# Minibinder interface with a Eubacteriales nuclease domain protein

The target is a Phage-Barnase-EndoU-ColicinE5/D-RelE like nuclease 3 domain-containing protein from Eubacteriales.

Target sequence: MNSHDNLFPVGIYNSLFNKILSITLPCGKIYQSGGLHKHISNRHPDCLKYLNSIPDIIDSPDYIGINPHEAKSIELVKKYDSNILVGIKLDLSKNYLYVASLYEISDAKVNRRLHGGRLKPFKKC

Starting binder: MSFSEAEVLDLFEEMLNFAGFSEGQKKAVRKMIKKYRSLSDEEKRELYLEFMRNPLEFAKKEEAKQ

Co-folded model of the target and the binder:
């Protein structure tokens, strides 16, 4: 499969994300381009093993939040051996959500962001 | 599951139309997807996640069972 030719769905945006974060992103499919694999291999190669976990992270993150430096985006964090962050952005020109990034963050950073309100706990119920 | 049955089924069909699936693989996956409507909510979630993690590998396994 050529990793850059098409968008393919990897999850569905939970409307509870909007409610908890007080934001208004569209509640629809979340996509991944074939280019994400190359992006991760260049920037965060240790995280390639979590590419197949993206559906699980979207379905049941442990924490959710907003990057204050990124409009029209959310961050979803799930704790494995490490905390894995999936960044999701809205493509304004074509109006779809896509996975923009996948990387690790430390327990200390998660705790700081929880204290500061950037991250909030999430439980799917 | 927080998503309607129709939304998930539409997503499954969109994924099957993505490049890399043979017609036999699509047929095997559609056979399994027909069971989706009768599953409990937890079973629906488990099938959804199993497929979404690696759809082509899932399809290959289902086809091999035929």
């Amino acid at each position: 499969m050529n990793s850059h030719d098409n968008l393919f769905p990897v999850g569905i945006y939970n409307s509870l994300f909007n409610k908890i974060l007080s934001i208004t992103l569209p509640c629809g499919k979340i996509y991944q381009s074939g280019g994400l694999h190359k992006h991760i291999s260049n920037r965060h190669p240790d995280c390639l093993k979590y590419l197949n976990s993206i559906p699980d992270i979207i379905d049941s993150p442990d924490y959710i939040g907003i990057n204050p430096h990124e409009a029209k985006s959310i961050e979803l964090v799930k704790k494995y051996d490490s905390n894995i962050l999936v960044g999701i952005k809205l493509d304004l020109s074509k109006n779809y959500l896509y996975v923009a990034s996948l990387y690790e963050i430390s327990d200390a950073k998660v705790n700081r962001r929880l204290h500061g309100g950037r991250l909030k706990p999430f439980k799917k119920c | 599951m927080s998503f309607s049955e129709a939304e998930v089924l539409d997503l499954f069909e969109e994924m099957l139309n993505f490049a890399g699936f043979s017609e036999g693989q699509k047929k095997a996956v559609r056979k399994m997807i027909k069971k989706y409507r009768s599953l409990s909510d937890e079973e629906k979630r488990e099938l959804y996640l199993e497929f979404m993690r690696n759809p082509l590998e899932f399809a290959k396994k289902e086809e091999a069972k035929q």

All structures and effects on binding here are computational predictions, not measurements.

## Helix 1 and helix 3 of the binder

The first variant combines S2M and E14P. The binder's Ser2 only grazes the target's Asn14 and Lys124. Its Glu14, in helix 1, packs against the target's Pro9 and Tyr31, hydrogen-bonds to that tyrosine and forms a salt bridge with Lys29. Should these edits be adopted, the target is predicted to be held far more weakly than by the starting design, which remains the baseline. No reliable pose emerges. Proline removes the carboxylate and tends to break helices, making it the likelier cause, although the edits are not tested separately.

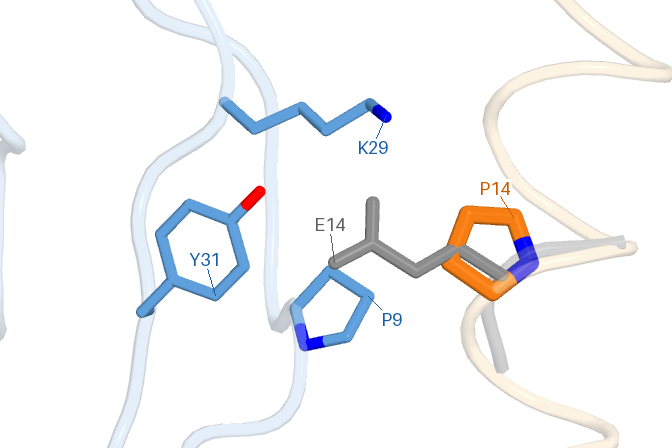
E14P laid onto the earlier design's pose beside the target's Pro9, Lys29 and Tyr31, with the old side chain gray, the new one orange and target residues blue. These views use one predicted model apiece and draw its polar contacts as dashes; a bond that most other predictions lack is treated as absent in the text.

Y48E and L49V change neighbors in helix 3. The binder's Tyr48 lightly brushes the target's Gly11 and Ile12, while Leu49 rests against the target's Pro55 and Asp59. The pair counts as a heavy loser for predicted binding. The complex cannot be modelled with confidence, so any explanation is tentative: both edits reduce hydrophobic bulk, and glutamate brings negative charge toward an acidic part of the target.

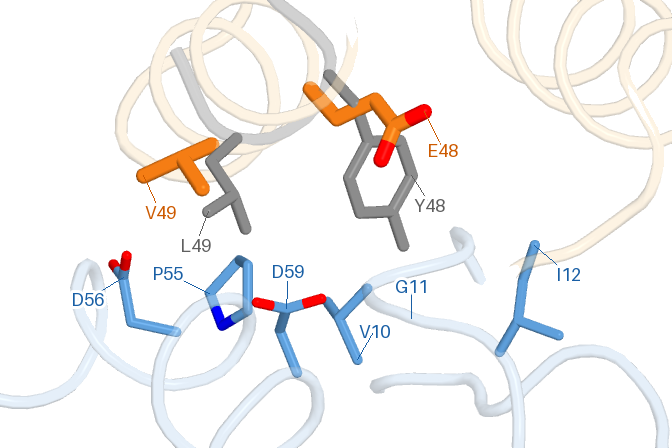
L49V and Y48E laid onto the earlier design's pose, with the target's Val10, Gly11, Ile12, Pro55, Asp56 and Asp59.

## Around the target's Asp59 and Pro55

F3Y adds a hydroxyl to the binder's Phe3, a loop residue lying against the target's Ile12, Tyr13 and Asn14. With F3Y in place, the binder is predicted to outbind the baseline, and this variant becomes the new baseline. Tyr3 keeps only Ile12 among those partners but hydrogen-bonds to the target's Asp59, and the binder's Tyr48 also settles against Ile12. The gain probably comes from one side chain serving two surfaces, with its ring on a hydrophobic residue and its hydroxyl on a carboxylate.

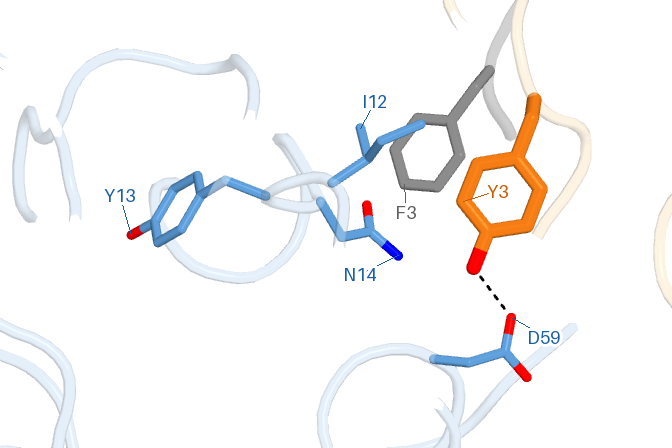
F3Y with the target's Ile12, Tyr13, Asn14 and Asp59.

The next variant pairs R45N with L49R. The binder's Arg45 forms a salt bridge with the target's Asp59 while sitting near the target's like-charged Lys124, and Leu49 covers Pro55 and Asp59. Should both be adopted, a weaker hold is expected. Asn45 scarcely reaches Lys124, and Arg49 ends up near that lysine without taking over either the salt bridge or the leucine's packing. The binder's Phe18 and Tyr48 also change partners. Moving the positive charge one helical turn seems to keep its cost and lose its benefit.

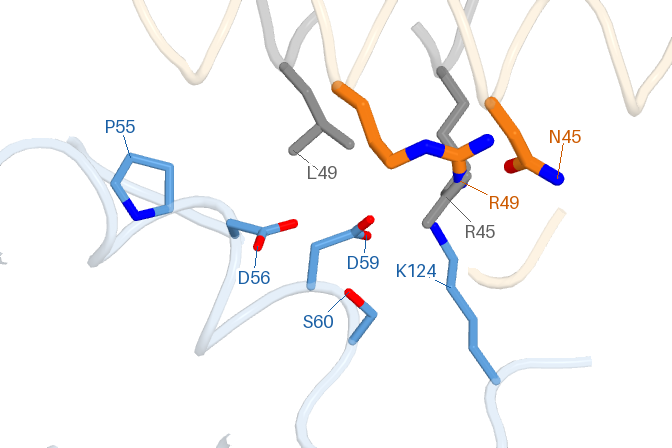
L49R and R45N with the target's Pro55, Asp56, Asp59, Ser60 and Lys124.

M52A comes with L56Q. The binder's Met52 spans the target's Val10 and Pro55, whereas its Leu56, in helix 4, has no lasting contact with the target. The prediction makes this pair a major loser for binding. Ala52 still touches Pro55 but no longer reaches Val10, and Gln56 stays off the interface. The binder's Leu11 and Phe18 also lose contact with the target's Lys29 and Asn6, respectively. A gap in the hydrophobic packing is plausible, though L56Q could also disturb the binder's own fold.

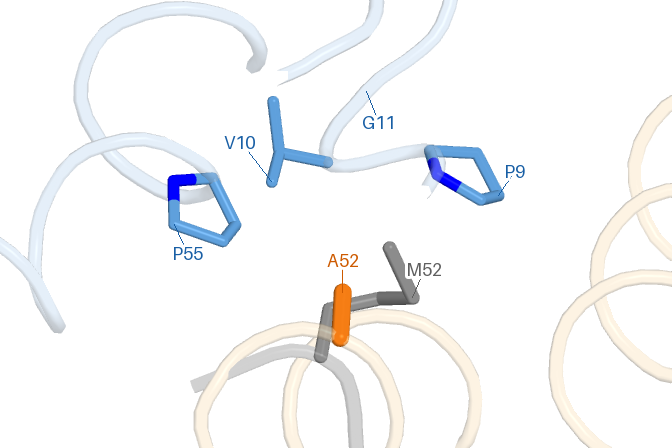
M52A with the target's Pro9, Val10, Gly11 and Pro55.

Y3R and D10E alter the binder's Tyr3, which links the target's Ile12 and Asp59, and its Asp10, which pairs with the target's Lys29. With these in place, the modelled binder underperforms the baseline. Arg3 packs on Ile12 and forms a salt bridge to Asp59, but brings more positive charge near the target's Lys124. Glu10 keeps its salt bridge and leans on Lys29, while the binder's Leu11 loses that lysine and Tyr48 leaves Ile12. Repulsion, loss of the ring or the longer acid could each outweigh the added salt bridge.

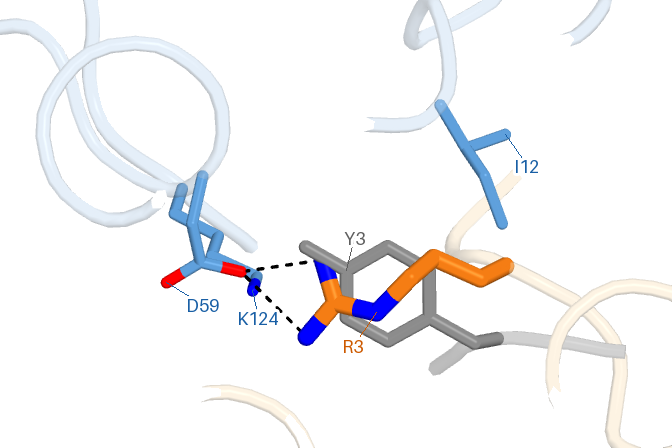
Y3R with the target's Ile12, Asp59 and Lys124.

R45K keeps the charge of the binder's Arg45, which sits between the target's Asp59 and Lys124. Should it be adopted, the computed grip on the target weakens. Lys45 has the same salt bridge and the same unfavorable neighbor, and the binder's Tyr48 comes off the target's Ile12. The contacts explain little, but arginine's broad guanidinium group may engage the carboxylate better than a single amine can.

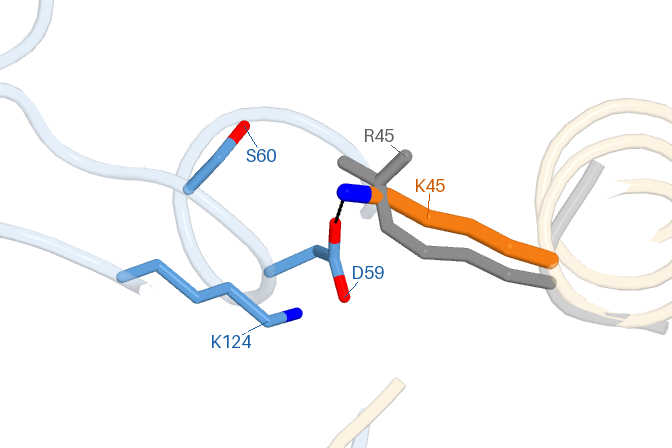
R45K with the target's Asp59, Ser60 and Lys124.

R45Q makes the same binder position neutral, replacing the arginine that pairs with the target's Asp59 near Lys124. It rates as a loser for predicted binding. Gln45 hydrogen-bonds to both target residues. Elsewhere, the binder's Ser2 and Tyr3 gain hydrogen bonds to the target's Asn14 and Ile12 backbone, respectively, Leu11 meets the target's Gly11, and Tyr48 leaves Ile12. Arginine's salt bridge is apparently worth more than these additions and the relief from repulsion.

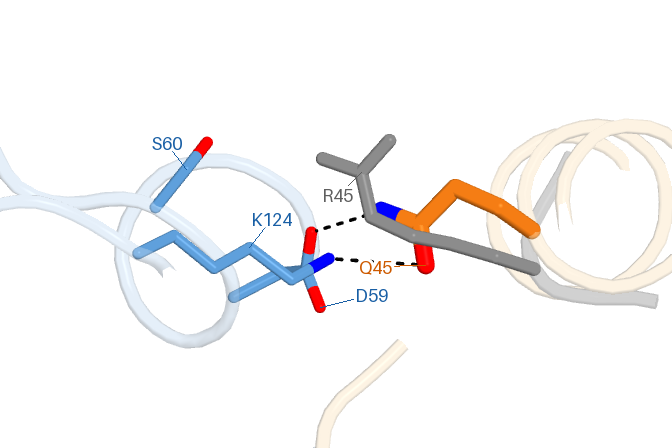
R45Q with the target's Asp59, Ser60 and Lys124.

M52I puts a branched side chain where the binder's Met52 lies across the target's Val10 and Pro55. With M52I in place, the binder is predicted to fall short of the baseline. Ile52 keeps both partners and adds the target's Pro9, but the binder's Leu49 loses Pro55. Methionine's long, flexible chain may fill this space without displacing its neighbor.

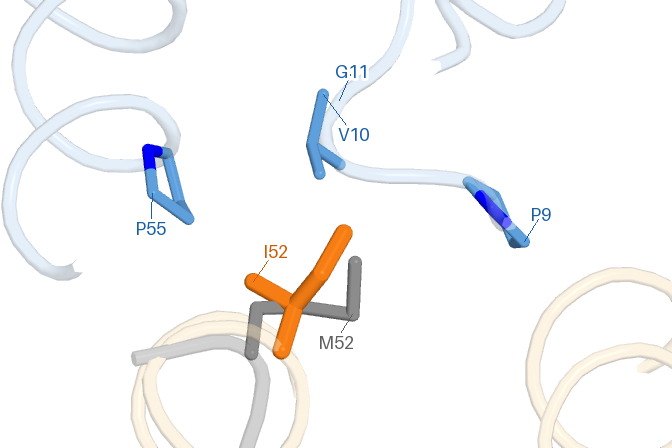
M52I with the target's Pro9, Val10, Gly11 and Pro55.

## The binder's N-terminus and helix 1

S2D and L11I arrive together. The binder's Ser2 has no persistent target contact in the baseline, and Leu11 sits against the target's Pro9, Ile12 and Lys29. Should they be adopted, the target is predicted to be held more tightly, so both are carried into the new baseline. Asp2 makes no steady contact either, Ile11 has the same partners as leucine, and the binder's Tyr48 leaves Ile12. The contacts do not explain the gain. Isoleucine may fit more closely, but this variant alone cannot separate the edits.

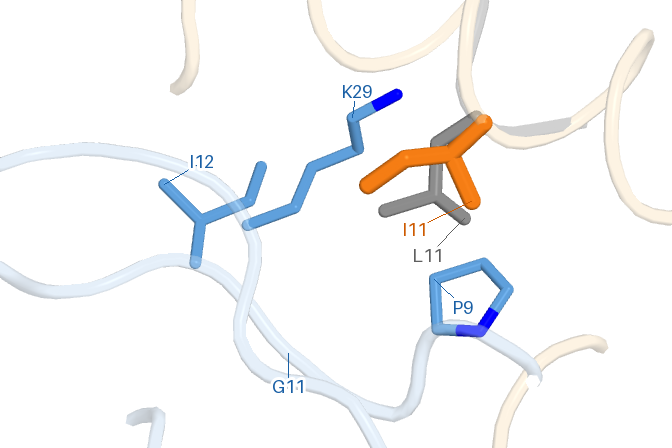
L11I with the target's Pro9, Gly11, Ile12 and Lys29.

V8A trims the binder's Val8, a helix 1 residue that just skims the target's Ile12. The prediction marks it as a loser for binding. Ala8 skims Ile12 too, but the binder's Met1 loses its packing on the target's Asn14, and Tyr3 loses its hydrogen bond to Asp59. Valine may therefore work indirectly, holding the N-terminal loop in position.

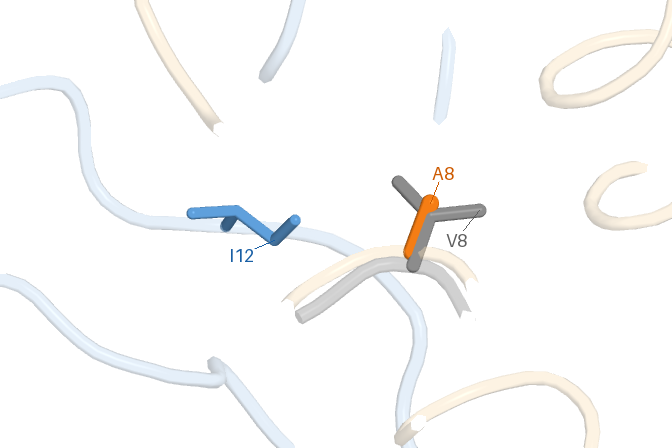
V8A with the target's Ile12.

M1W and I11V enlarge the binder's Met1, which rests on the target's Asn14, and shorten its Ile11, which meets the target's Pro9, Ile12 and Lys29. With both in place, predicted binding falls far below the baseline. Val11 keeps the same partners, but Trp1 leaves Asn14 and only grazes the target's Asp59. The binder's Tyr3 trades its Asp59 hydrogen bond for one to the Ile12 backbone, while its Asp2 and Phe18 pick up the target's Asn14 and Leu7, respectively. A displaced loop, looser packing at position 11, or both could be responsible.

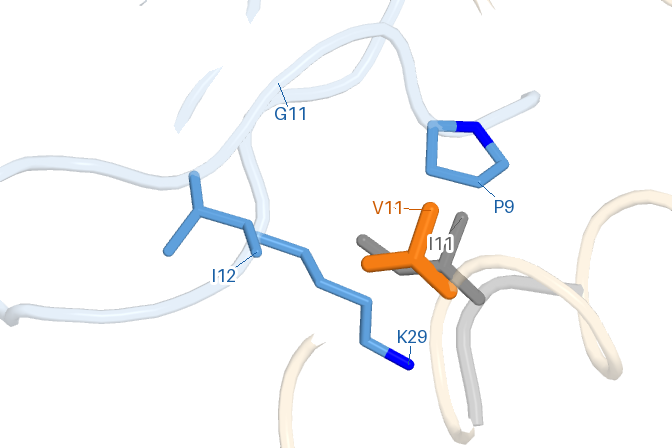
I11V with the target's Pro9, Gly11, Ile12 and Lys29.

E14D is paired with N54S. The binder's Glu14 engages the target's Pro9, Lys29 and Tyr31, and its loop residue Asn54 makes only glancing contact with the target's Asn52. Should these be adopted, a much weaker hold is expected. Asp14 retains the salt bridge and hydrogen bond but packs on Lys29 in place of Tyr31, and Ser54 remains peripheral. The binder's Asp2 gains the target's Asn14 and Lys124, while Met1 and Glu7 lose their packing. The shorter acid may pull helix 1 out of position, though N54S cannot be ruled out.

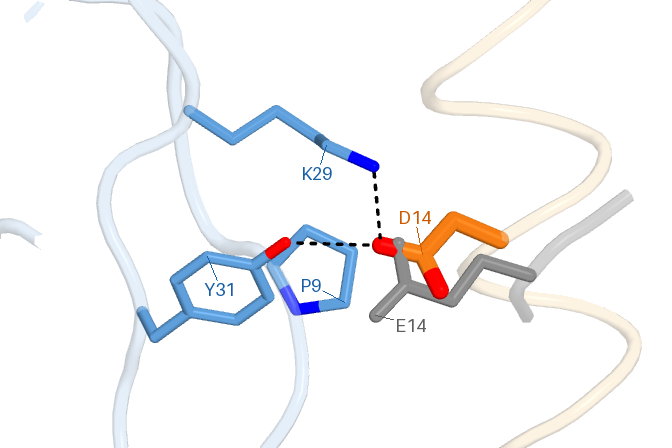
E14D with the target's Pro9, Lys29 and Tyr31.

## The target's Lys124 and the strand around Pro9

M1R and R45E change the binder's Met1, on the target's Asn14, and reverse the charge of its Arg45, the partner of the target's Asp59. Together they are a severe loser for computed binding. Glu45 forms a salt bridge with the target's Lys124 but faces the like charge of Asp59, and Arg1 now sits near Lys124. The binder's Asp2 gains contacts with the target's Asn14 and Ser15, while Glu7 leaves Ile12. Both edits create repulsion, and the result fits the other position 45 variants in suggesting that Asp59 is the partner to satisfy.

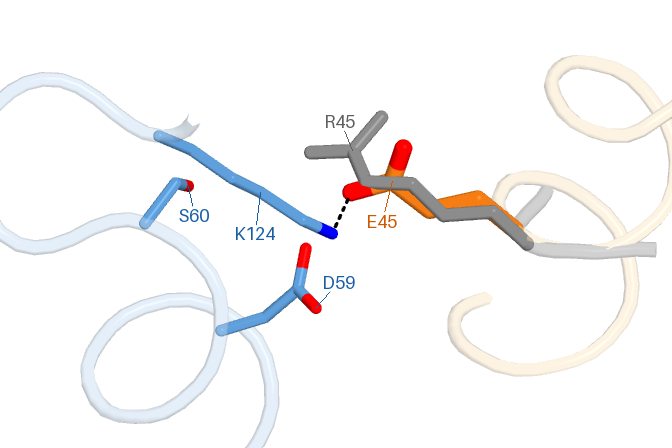
R45E with the target's Asp59, Ser60 and Lys124.

Y3F and F18Y remove one hydroxyl and add another. The binder's Tyr3 touches the target's Ile12 and Asp59, and its Phe18 lies against the target's Phe8. With the pair in place, the modelled binder trails the baseline. Phe3 keeps Ile12 but cannot hydrogen-bond to Asp59, and the binder's Met1 leaves the target's Asn14. Tyr18 keeps Phe8 and adds the target's Asn6. Given the earlier F3Y result, the missing hydroxyl probably contributes, and the effect of F18Y alone is unknown.

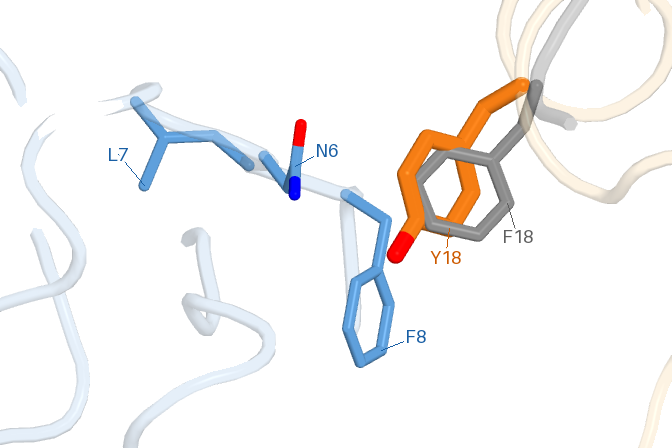
F18Y with the target's Asn6, Leu7 and Phe8.

I11L restores leucine where the binder's Ile11 packs against the target's Pro9, Ile12 and Lys29. Should it be adopted, the target is predicted to be held more weakly. Leu11 has the same partners. The binder's Asp2 gains contacts with the target's Asn14 and a salt bridge to Lys124, while Met1 loses Asn14. This isolates one half of the earlier S2D and L11I pair: with Asp2 present, isoleucine is preferred, perhaps because its shape seats helix 1 better. The contribution of Asp2 remains unresolved.

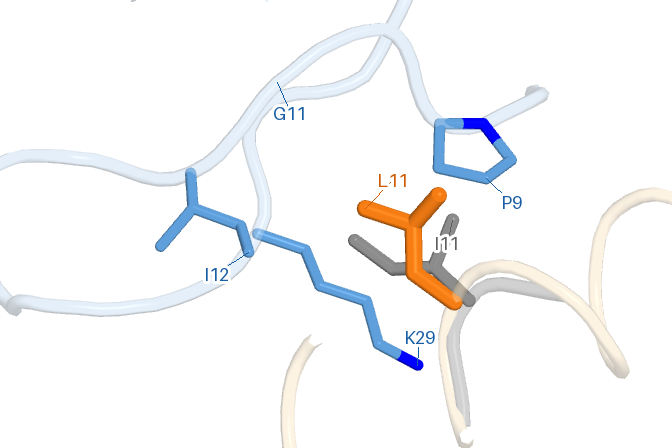
I11L with the target's Pro9, Gly11, Ile12 and Lys29.

## The resulting interface

The best design carries S2D, F3Y and L11I. Its interface is modelled with confidence, and its predicted binding is far better than that of the starting design.

Final binder: MDYSEAEVLDIFEEMLNFAGFSEGQKKAVRKMIKKYRSLSDEEKRELYLEFMRNPLEFAKKEEAKQ

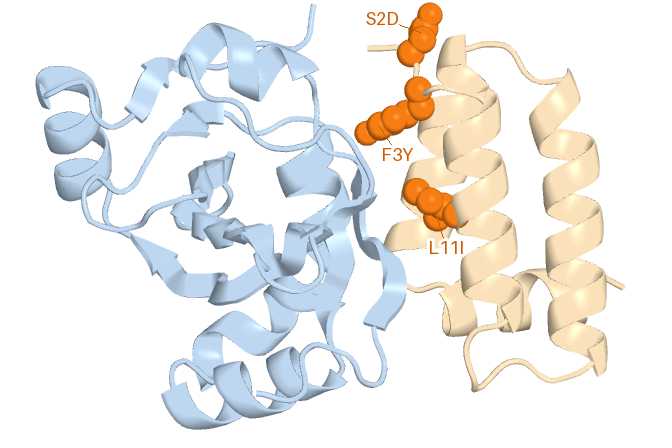
The whole final complex, with the target pale blue, the binder pale orange and the side chains that differ from the start shown as orange spheres.

The predictions favor hydrophobic cover of the target from Phe8 to Ile12 and at Pro55. On the binder, that means isoleucine over leucine at position 11 and methionine over isoleucine at 52, alongside Met15, Phe18 and Leu49. Around this patch, the binder's Asp10 and Glu14 meet the target's Lys29, Glu14 also bonds to the target's Tyr31, and the binder's Arg53 pairs with the target's Asp56, although Met15 and Arg53 are never varied. The target's Asp59 is best served by arginine at binder position 45 and tyrosine at 3, with Val8 apparently supporting the tyrosine's loop.

The predictions argue against replacing the binder's Arg45 or shrinking its Val8. Less directly, since the evidence comes from paired edits, they disfavor proline or a shorter acid at binder position 14, smaller side chains at 11, 48, 49 and 52, and additional positive charge near the target's Lys124. Extra contacts at the edge do not appear to compensate for a poorer fit at these central positions.